Ranking nanobody variants against a GreA/GreB domain protein

The starting design is a nanobody that sits on its target mainly through its CDR2 and CDR3 loops. The target is a transcription elongation factor GreA/GreB C-terminal domain-containing protein from Bacteroidota. All structures and outcomes here are predicted by computation, and none has been checked by experiment.

Target sequence: MENKFILLHEDKELLTKALETDRQFTLLSDAEKTGIKNRLANAELVTTADFPNNVSRLYDVITLRNVHLRQNIQYKIVPPDERDDWKGKISAISPFGILLMGVTKGQAIVLQTSKKKKHYVVMEVRNAMYI

Starting nanobody: DVQLVESGGGLVQPGGSLRLSCAASGFTFSELAMGWFRQAPGKEREFIGAISAYGGSTYYAISERGRFTISRDNSKNTLYLQMNSLRPEDTAVYYCAADLVFFFIGGRVIFEDYWGQGTLVTVSS

Predicted complex (target, then binder):
Amino acid sequence: MENKFILLHEDKELLTKALETDRQFTLLSDAEKTGIKNRLANAELVTTADFPNNVSRLYDVITLRNVHLRQNIQYKIVPPDERDDWKGKISAISPFGILLMGVTKGQAIVLQTSKKKKHYVVMEVRNAMYI
Amino acid sequence: DVQLVESGGGLVQPGGSLRLSCAASGFTFSELAMGWFRQAPGKEREFIGAISAYGGSTYYAISERGRFTISRDNSKNTLYLQMNSLRPEDTAVYYCAADLVFFFIGGRVIFEDYWGQGTLVTVSS
């Protein structure tokens, strides 16, 4: 199964605009900035009607298995101005947050640090309901 | 290579103050989430508080509210722990930790990647 990076039209517009003004994004290294910009630019745009319900998008809650710790962790993917590290709300334009966009259950995620690779498996993608 | 080195520990009288430092090298300091932990003799390592990356916010364990302050100076690549109104039960080895991403799991803060060697704080008369 090929893992295409797809985005809703409105999500791409929102996140692309945020790249220009978000302070934390501007403090990223040039390699990190370029990687995030390129991923957004190359995304296949999908309408709400056609967007698969099993693929993560903005405001979804992702359950990850941290393979090393053997513990599950949840994140909600949000625009950068809604981030809240203490409530698990991660910016979609952060180095880790961008890896959580466009993923499905069973997908492996690898975060490269200066010391090691950190491995996660997507255990669940849950559409954020307006409760 | 990545290093975290704590300093500023020592002997202090009850009611006194200390400021601990954690010097970081080998990575871009502003990208780190960082935290302070301590381990008293015969006890498990205890979370004190953390500061998120990129000038983010701080979080403190409930037991430490009001006495301890965490700050960072990105120009000096240094994390600080200001400890006031020290008590004998604060005697412990104090550790700093860092990670590119820190995690909450069931209300616990988890740091995986980088740990310092610790600095001893002794609070006694």

Numbering runs sequentially along each chain, without an antibody scheme. The binder's Ala50, Ser57, Tyr59 and Phe102 gather around the target's Trp86, while binder Tyr54 rests on target Gln24, Leu27 and Leu28. In CDR3, Phe103 lies against the target's Ile73 and Tyr75, and Asp99, Glu112 and Asp113 form salt bridges with its Lys118. Each variant is made from the best design so far, called the parent, and compared with it.

What happens with S57I, in CDR2? Predicted affinity decreases, and the parent stays. The binder's serine hydrogen-bonds to target Trp86, whereas isoleucine is bulkier and has no hydroxyl. Either difference could matter, but the variant cannot be placed reliably on the target, so its contacts are unknown.

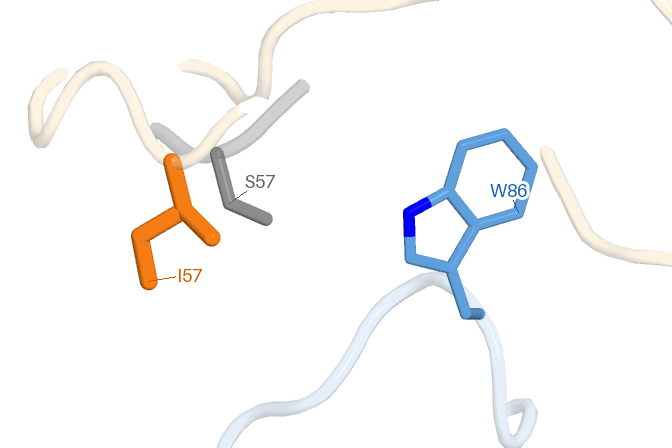
S57I beside target Trp86, with the old side chain in gray, the new one in orange and the target in blue. In every panel, a dashed line is a polar contact in that particular model; a bond that most other predictions lack is treated as absent in the text.

And what of A33I, in CDR1? Predicted affinity increases, making this the new parent. Alanine has no lasting contact with the target, but isoleucine reaches its Trp86. Binder Ser52 also shifts from target Asp85 to Trp86, giving up a hydrogen bond. Covering more of the large indole ring with a nonpolar side chain probably accounts for the gain.

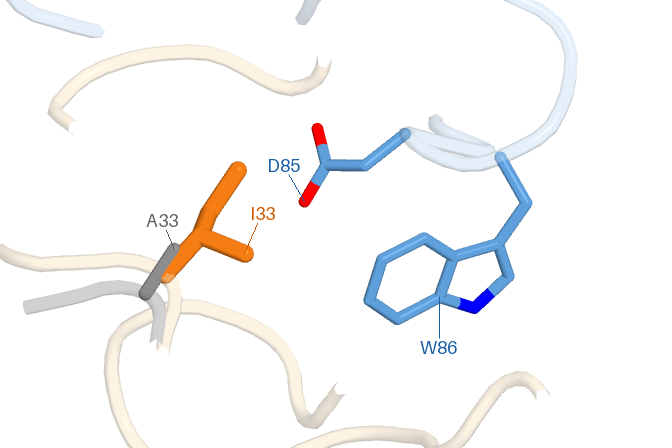
A33I with the target's Asp85 and Trp86.

How does I33V, one carbon shorter, compare? It decreases predicted affinity, so Ile33 stays. Valine still touches target Trp86, though elsewhere binder Phe103 leaves target Gln71 and binder Val101 meets target Tyr75. With both alanine and valine ranking below isoleucine, the longer side chain seems to fill this space better.

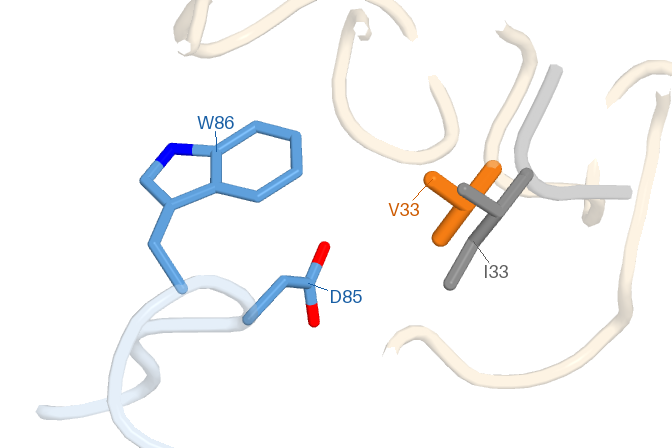
I33V near target Asp85 and Trp86.

Suppose S57L and E112T come together? Predicted affinity decreases sharply, and neither is kept. In the parent, Ser57 hydrogen-bonds to target Trp86, while Glu112 in CDR3 hydrogen-bonds to the target's Asn66, leans on its Leu69 and pairs with its Lys118. Leucine lacks the hydroxyl, and threonine lacks glutamate's reach and charge. No dependable bound structure emerges, and the loss cannot be divided between the replacements.

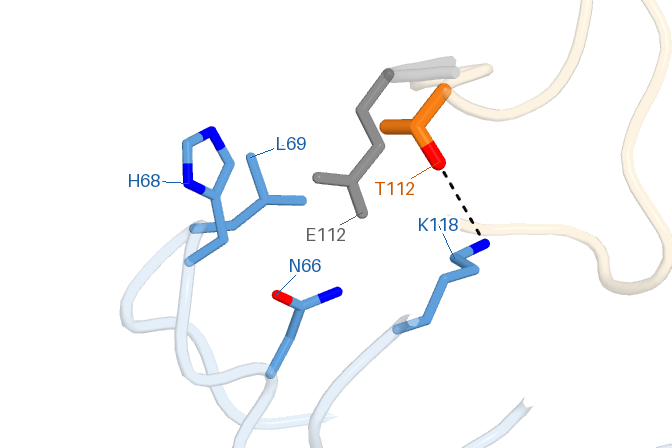
E112T among target Asn66, His68, Leu69 and Lys118.

What follows from pairing I51R in CDR2 with D113L in CDR3? Predicted affinity is about the same, and the parent is retained. Binder position 51 only grazes target Trp86 with either side chain. Leu113 gives up aspartate's salt bridge to target Lys118, but still lies against that lysine and target Lys116, and its backbone hydrogen-bonds to the latter. Lysine has a long hydrocarbon stem, so nonpolar contact may help offset the lost charge.

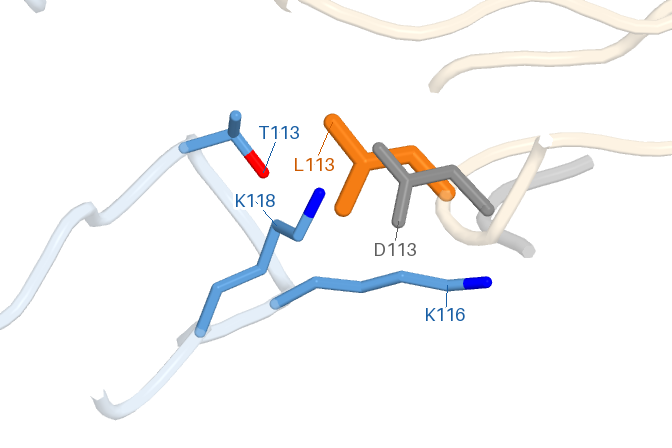
D113L alongside target Thr113, Lys116 and Lys118.

What about D113N on its own? Here predicted affinity decreases, and Asp113 remains. Asparagine makes a hydrogen bond to target Lys118 in place of the salt bridge, and no longer rests against Lys116 or Lys118. Charge alone is an unlikely explanation, since the leucine variant holds level, albeit with a second replacement. Losing charge and packing together may be the cost.

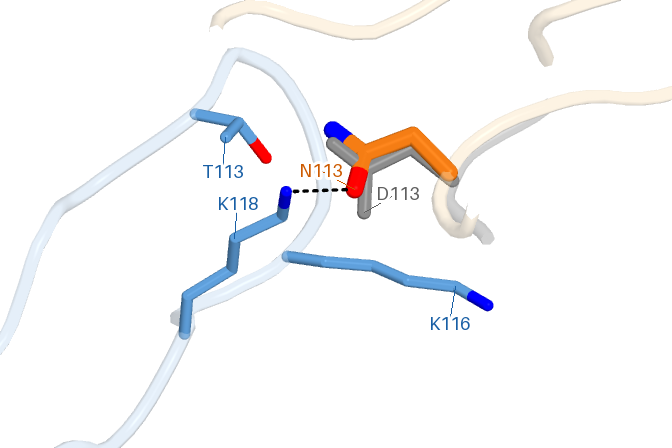
D113N with the target's Thr113, Lys116 and Lys118.

Where does F102G, in CDR3, lead? To a decrease in predicted affinity, so it is set aside. The binder's phenylalanine covers target Asp85 and Trp86, and its backbone hydrogen-bonds to target Tyr75. Glycine keeps only a faint touch on Tyr75. The missing ring is the likely cause, perhaps along with a more flexible loop.

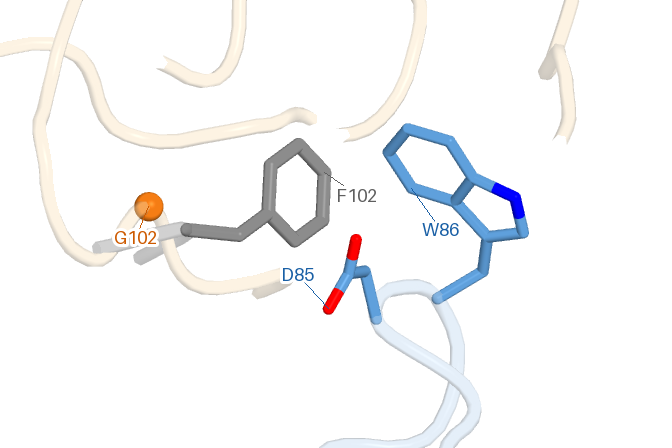
F102G next to target Asp85 and Trp86.

Back in CDR2, how does S52L fare? Predicted affinity decreases by a large margin, and serine stays. Ser52 touches target Trp86, and leucine touches both Trp86 and Asp85, which might look like a gain. Yet binder Ile33 loses its hold on Trp86, and binder Leu100 leaves target Leu111. The larger side chain appears to make its own contacts at the expense of more useful ones.

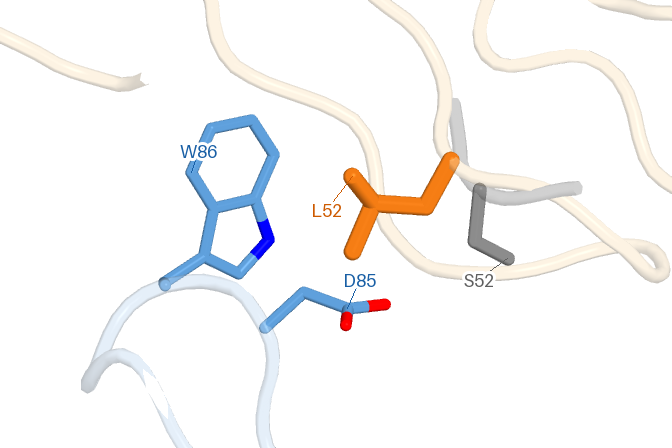
S52L by the target's Asp85 and Trp86.

What would you expect from A53G with F102L? The pair decreases predicted affinity and is dropped. Glycine at binder position 53 loses alanine's marginal touch on target Gln24. Leu102 keeps the backbone hydrogen bond to target Tyr75 and the contact with Trp86, but misses Asp85. As with F102G, this suggests that the broad aromatic ring fits better, although A53G may share the responsibility.

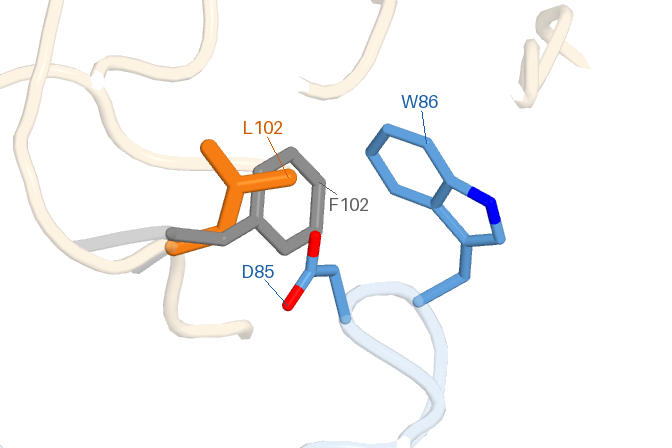
F102L with target Asp85 and Trp86.

And if the replacement is A50I, in CDR2? A steep decrease in predicted affinity follows, leaving the parent in place. The binder's alanine already sits against target Trp86, so there may be no room for more than a methyl group. Crowding remains an inference, because the modelled complex is too uncertain to inspect.

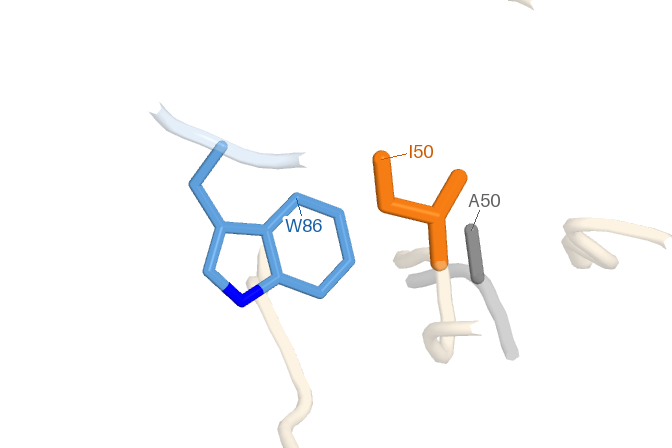
A50I beside the target's Trp86.

What does F103S do in CDR3? Predicted affinity increases greatly, and this variant becomes the parent. Phenylalanine lies across target Leu69, Gln71 and Ile73, whereas serine hydrogen-bonds to target Tyr75. Binder Val101 now also meets Tyr75, binder Ile105 meets Ile73, and binder Asp1 reaches target Lys115. A small polar residue plausibly lets the loop settle more snugly while giving the tyrosine a hydrogen-bonding partner.

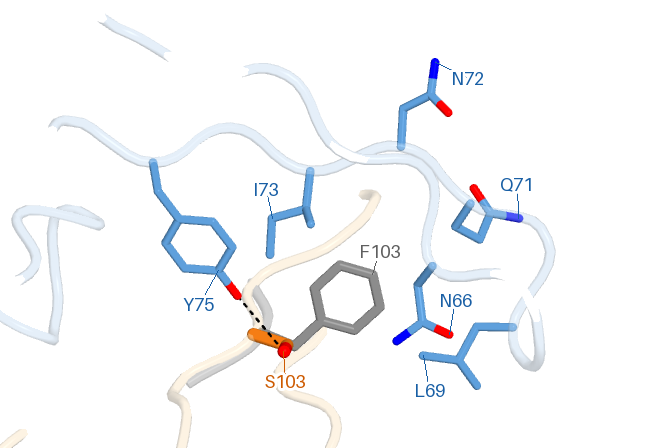
F103S amid target Asn66, Leu69, Gln71, Asn72, Ile73 and Tyr75.

How do L32Y in CDR1 and F104E in CDR3 work out together? They increase predicted affinity, and both are carried forward. Leu32 has no consistent target contact, and tyrosine merely brushes the target's Thr113 and Ser114. Phe104 skims target Ile73, and glutamate skims Ile73 and Trp86. Meanwhile binder Tyr114 gains a hydrogen bond to the backbone of target Lys115, which binder Asp1 leaves. These contacts do not clearly explain the gain, and neither replacement can be credited alone.

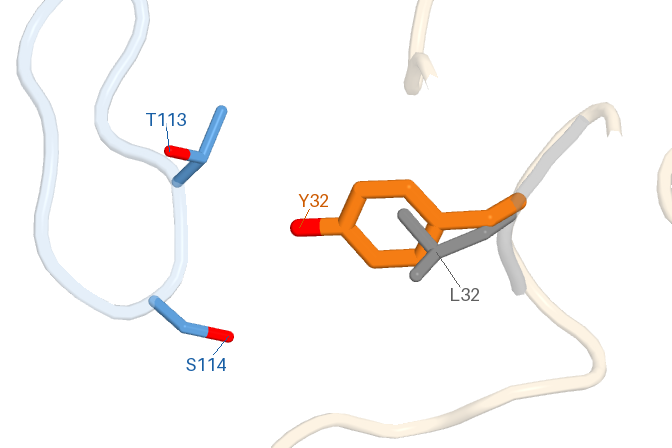
L32Y near target Thr113 and Ser114.

What comes of T28A combined with I110V? Predicted affinity hardly moves, so the parent stands. Binder position 28, in CDR1, has no persistent target contact as threonine or alanine. In CDR3, valine rests on target Leu69 as isoleucine does, suggesting that this contact tolerates a slightly smaller nonpolar residue.

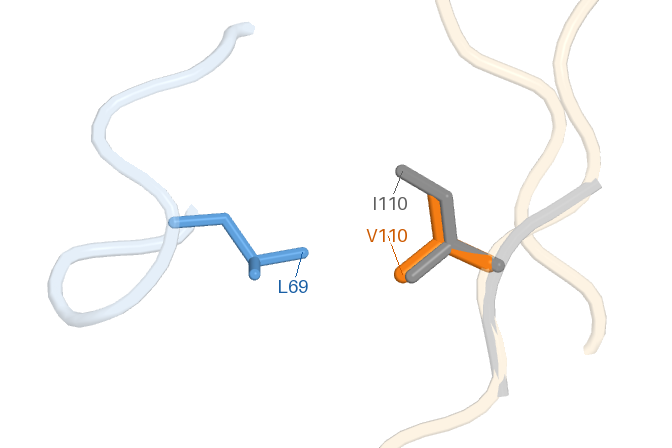
I110V with the target's Leu69.

Y54F removes a hydroxyl from CDR2, and with what result? Predicted affinity is essentially unchanged, and tyrosine stays. Phenylalanine loses both the hydrogen bond and the packing with target Arg23, but still lies on Gln24 and Leu27 in the target's helix. The ring seems to supply most of what this position contributes.

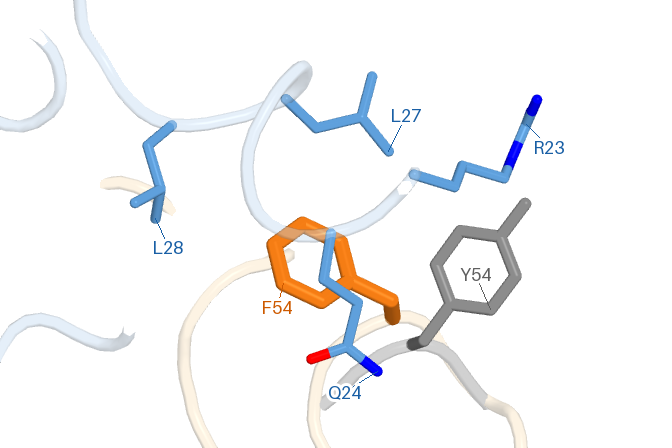
Y54F alongside target Arg23, Gln24, Leu27 and Leu28.

How does the design respond to Y114K, in CDR3? Predicted affinity holds about level, and the replacement is not adopted. Tyrosine's hydrogen bond to the backbone of target Lys115 gives way to one from lysine to target Ser114. Binder Asp113 also loses its packing and salt bridge with target Lys118, so that pairing appears dispensable or compensated here.

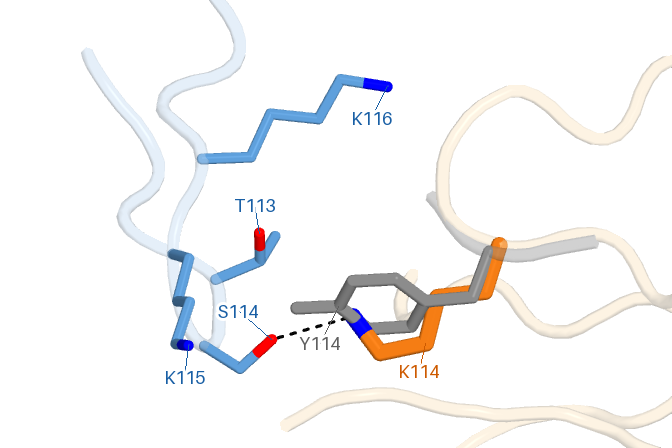
Y114K by target Thr113, Ser114, Lys115 and Lys116.

The best design overall carries L32Y, A33I, F103S and F104E. Its predicted affinity is far above that of the start, and its interface is modelled with confidence.

Final nanobody: DVQLVESGGGLVQPGGSLRLSCAASGFTFSEYIMGWFRQAPGKEREFIGAISAYGGSTYYAISERGRFTISRDNSKNTLYLQMNSLRPEDTAVYYCAADLVFSEIGGRVIFEDYWGQGTLVTVSS

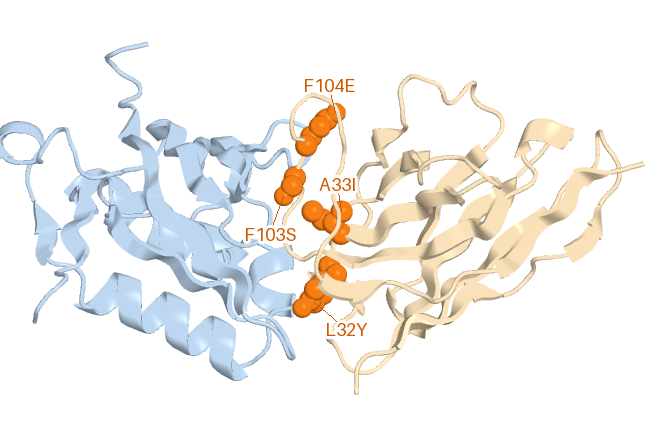
The whole final complex, with the target in pale blue, the binder in pale orange and the side chains that differ from the start as orange spheres.

So what does this target want from a binder? The predictions favor a closely fitted pocket around its Trp86, with isoleucine at binder position 33, phenylalanine at 102, and small Ala50, Ser52 and Ser57 alongside Tyr59. At the target's Tyr75 and Ile73, they favor a small hydrogen-bonding serine at binder position 103, flanked by nonpolar Val101 and Ile105. The binder's Tyr32 and Glu104 are favored as a pair.

Acidic binder residues at 99, 112 and 113 face target Lys118, although the salt bridge from 113 is not always needed. Either tyrosine or phenylalanine serves at binder position 54, and either isoleucine or valine at 110. The predictions argue against enlarging 50, 52 or 57, shrinking 33 or 102, restoring phenylalanine at 103, or placing asparagine at 113. Glu112 is prudent to keep, though it is never changed alone.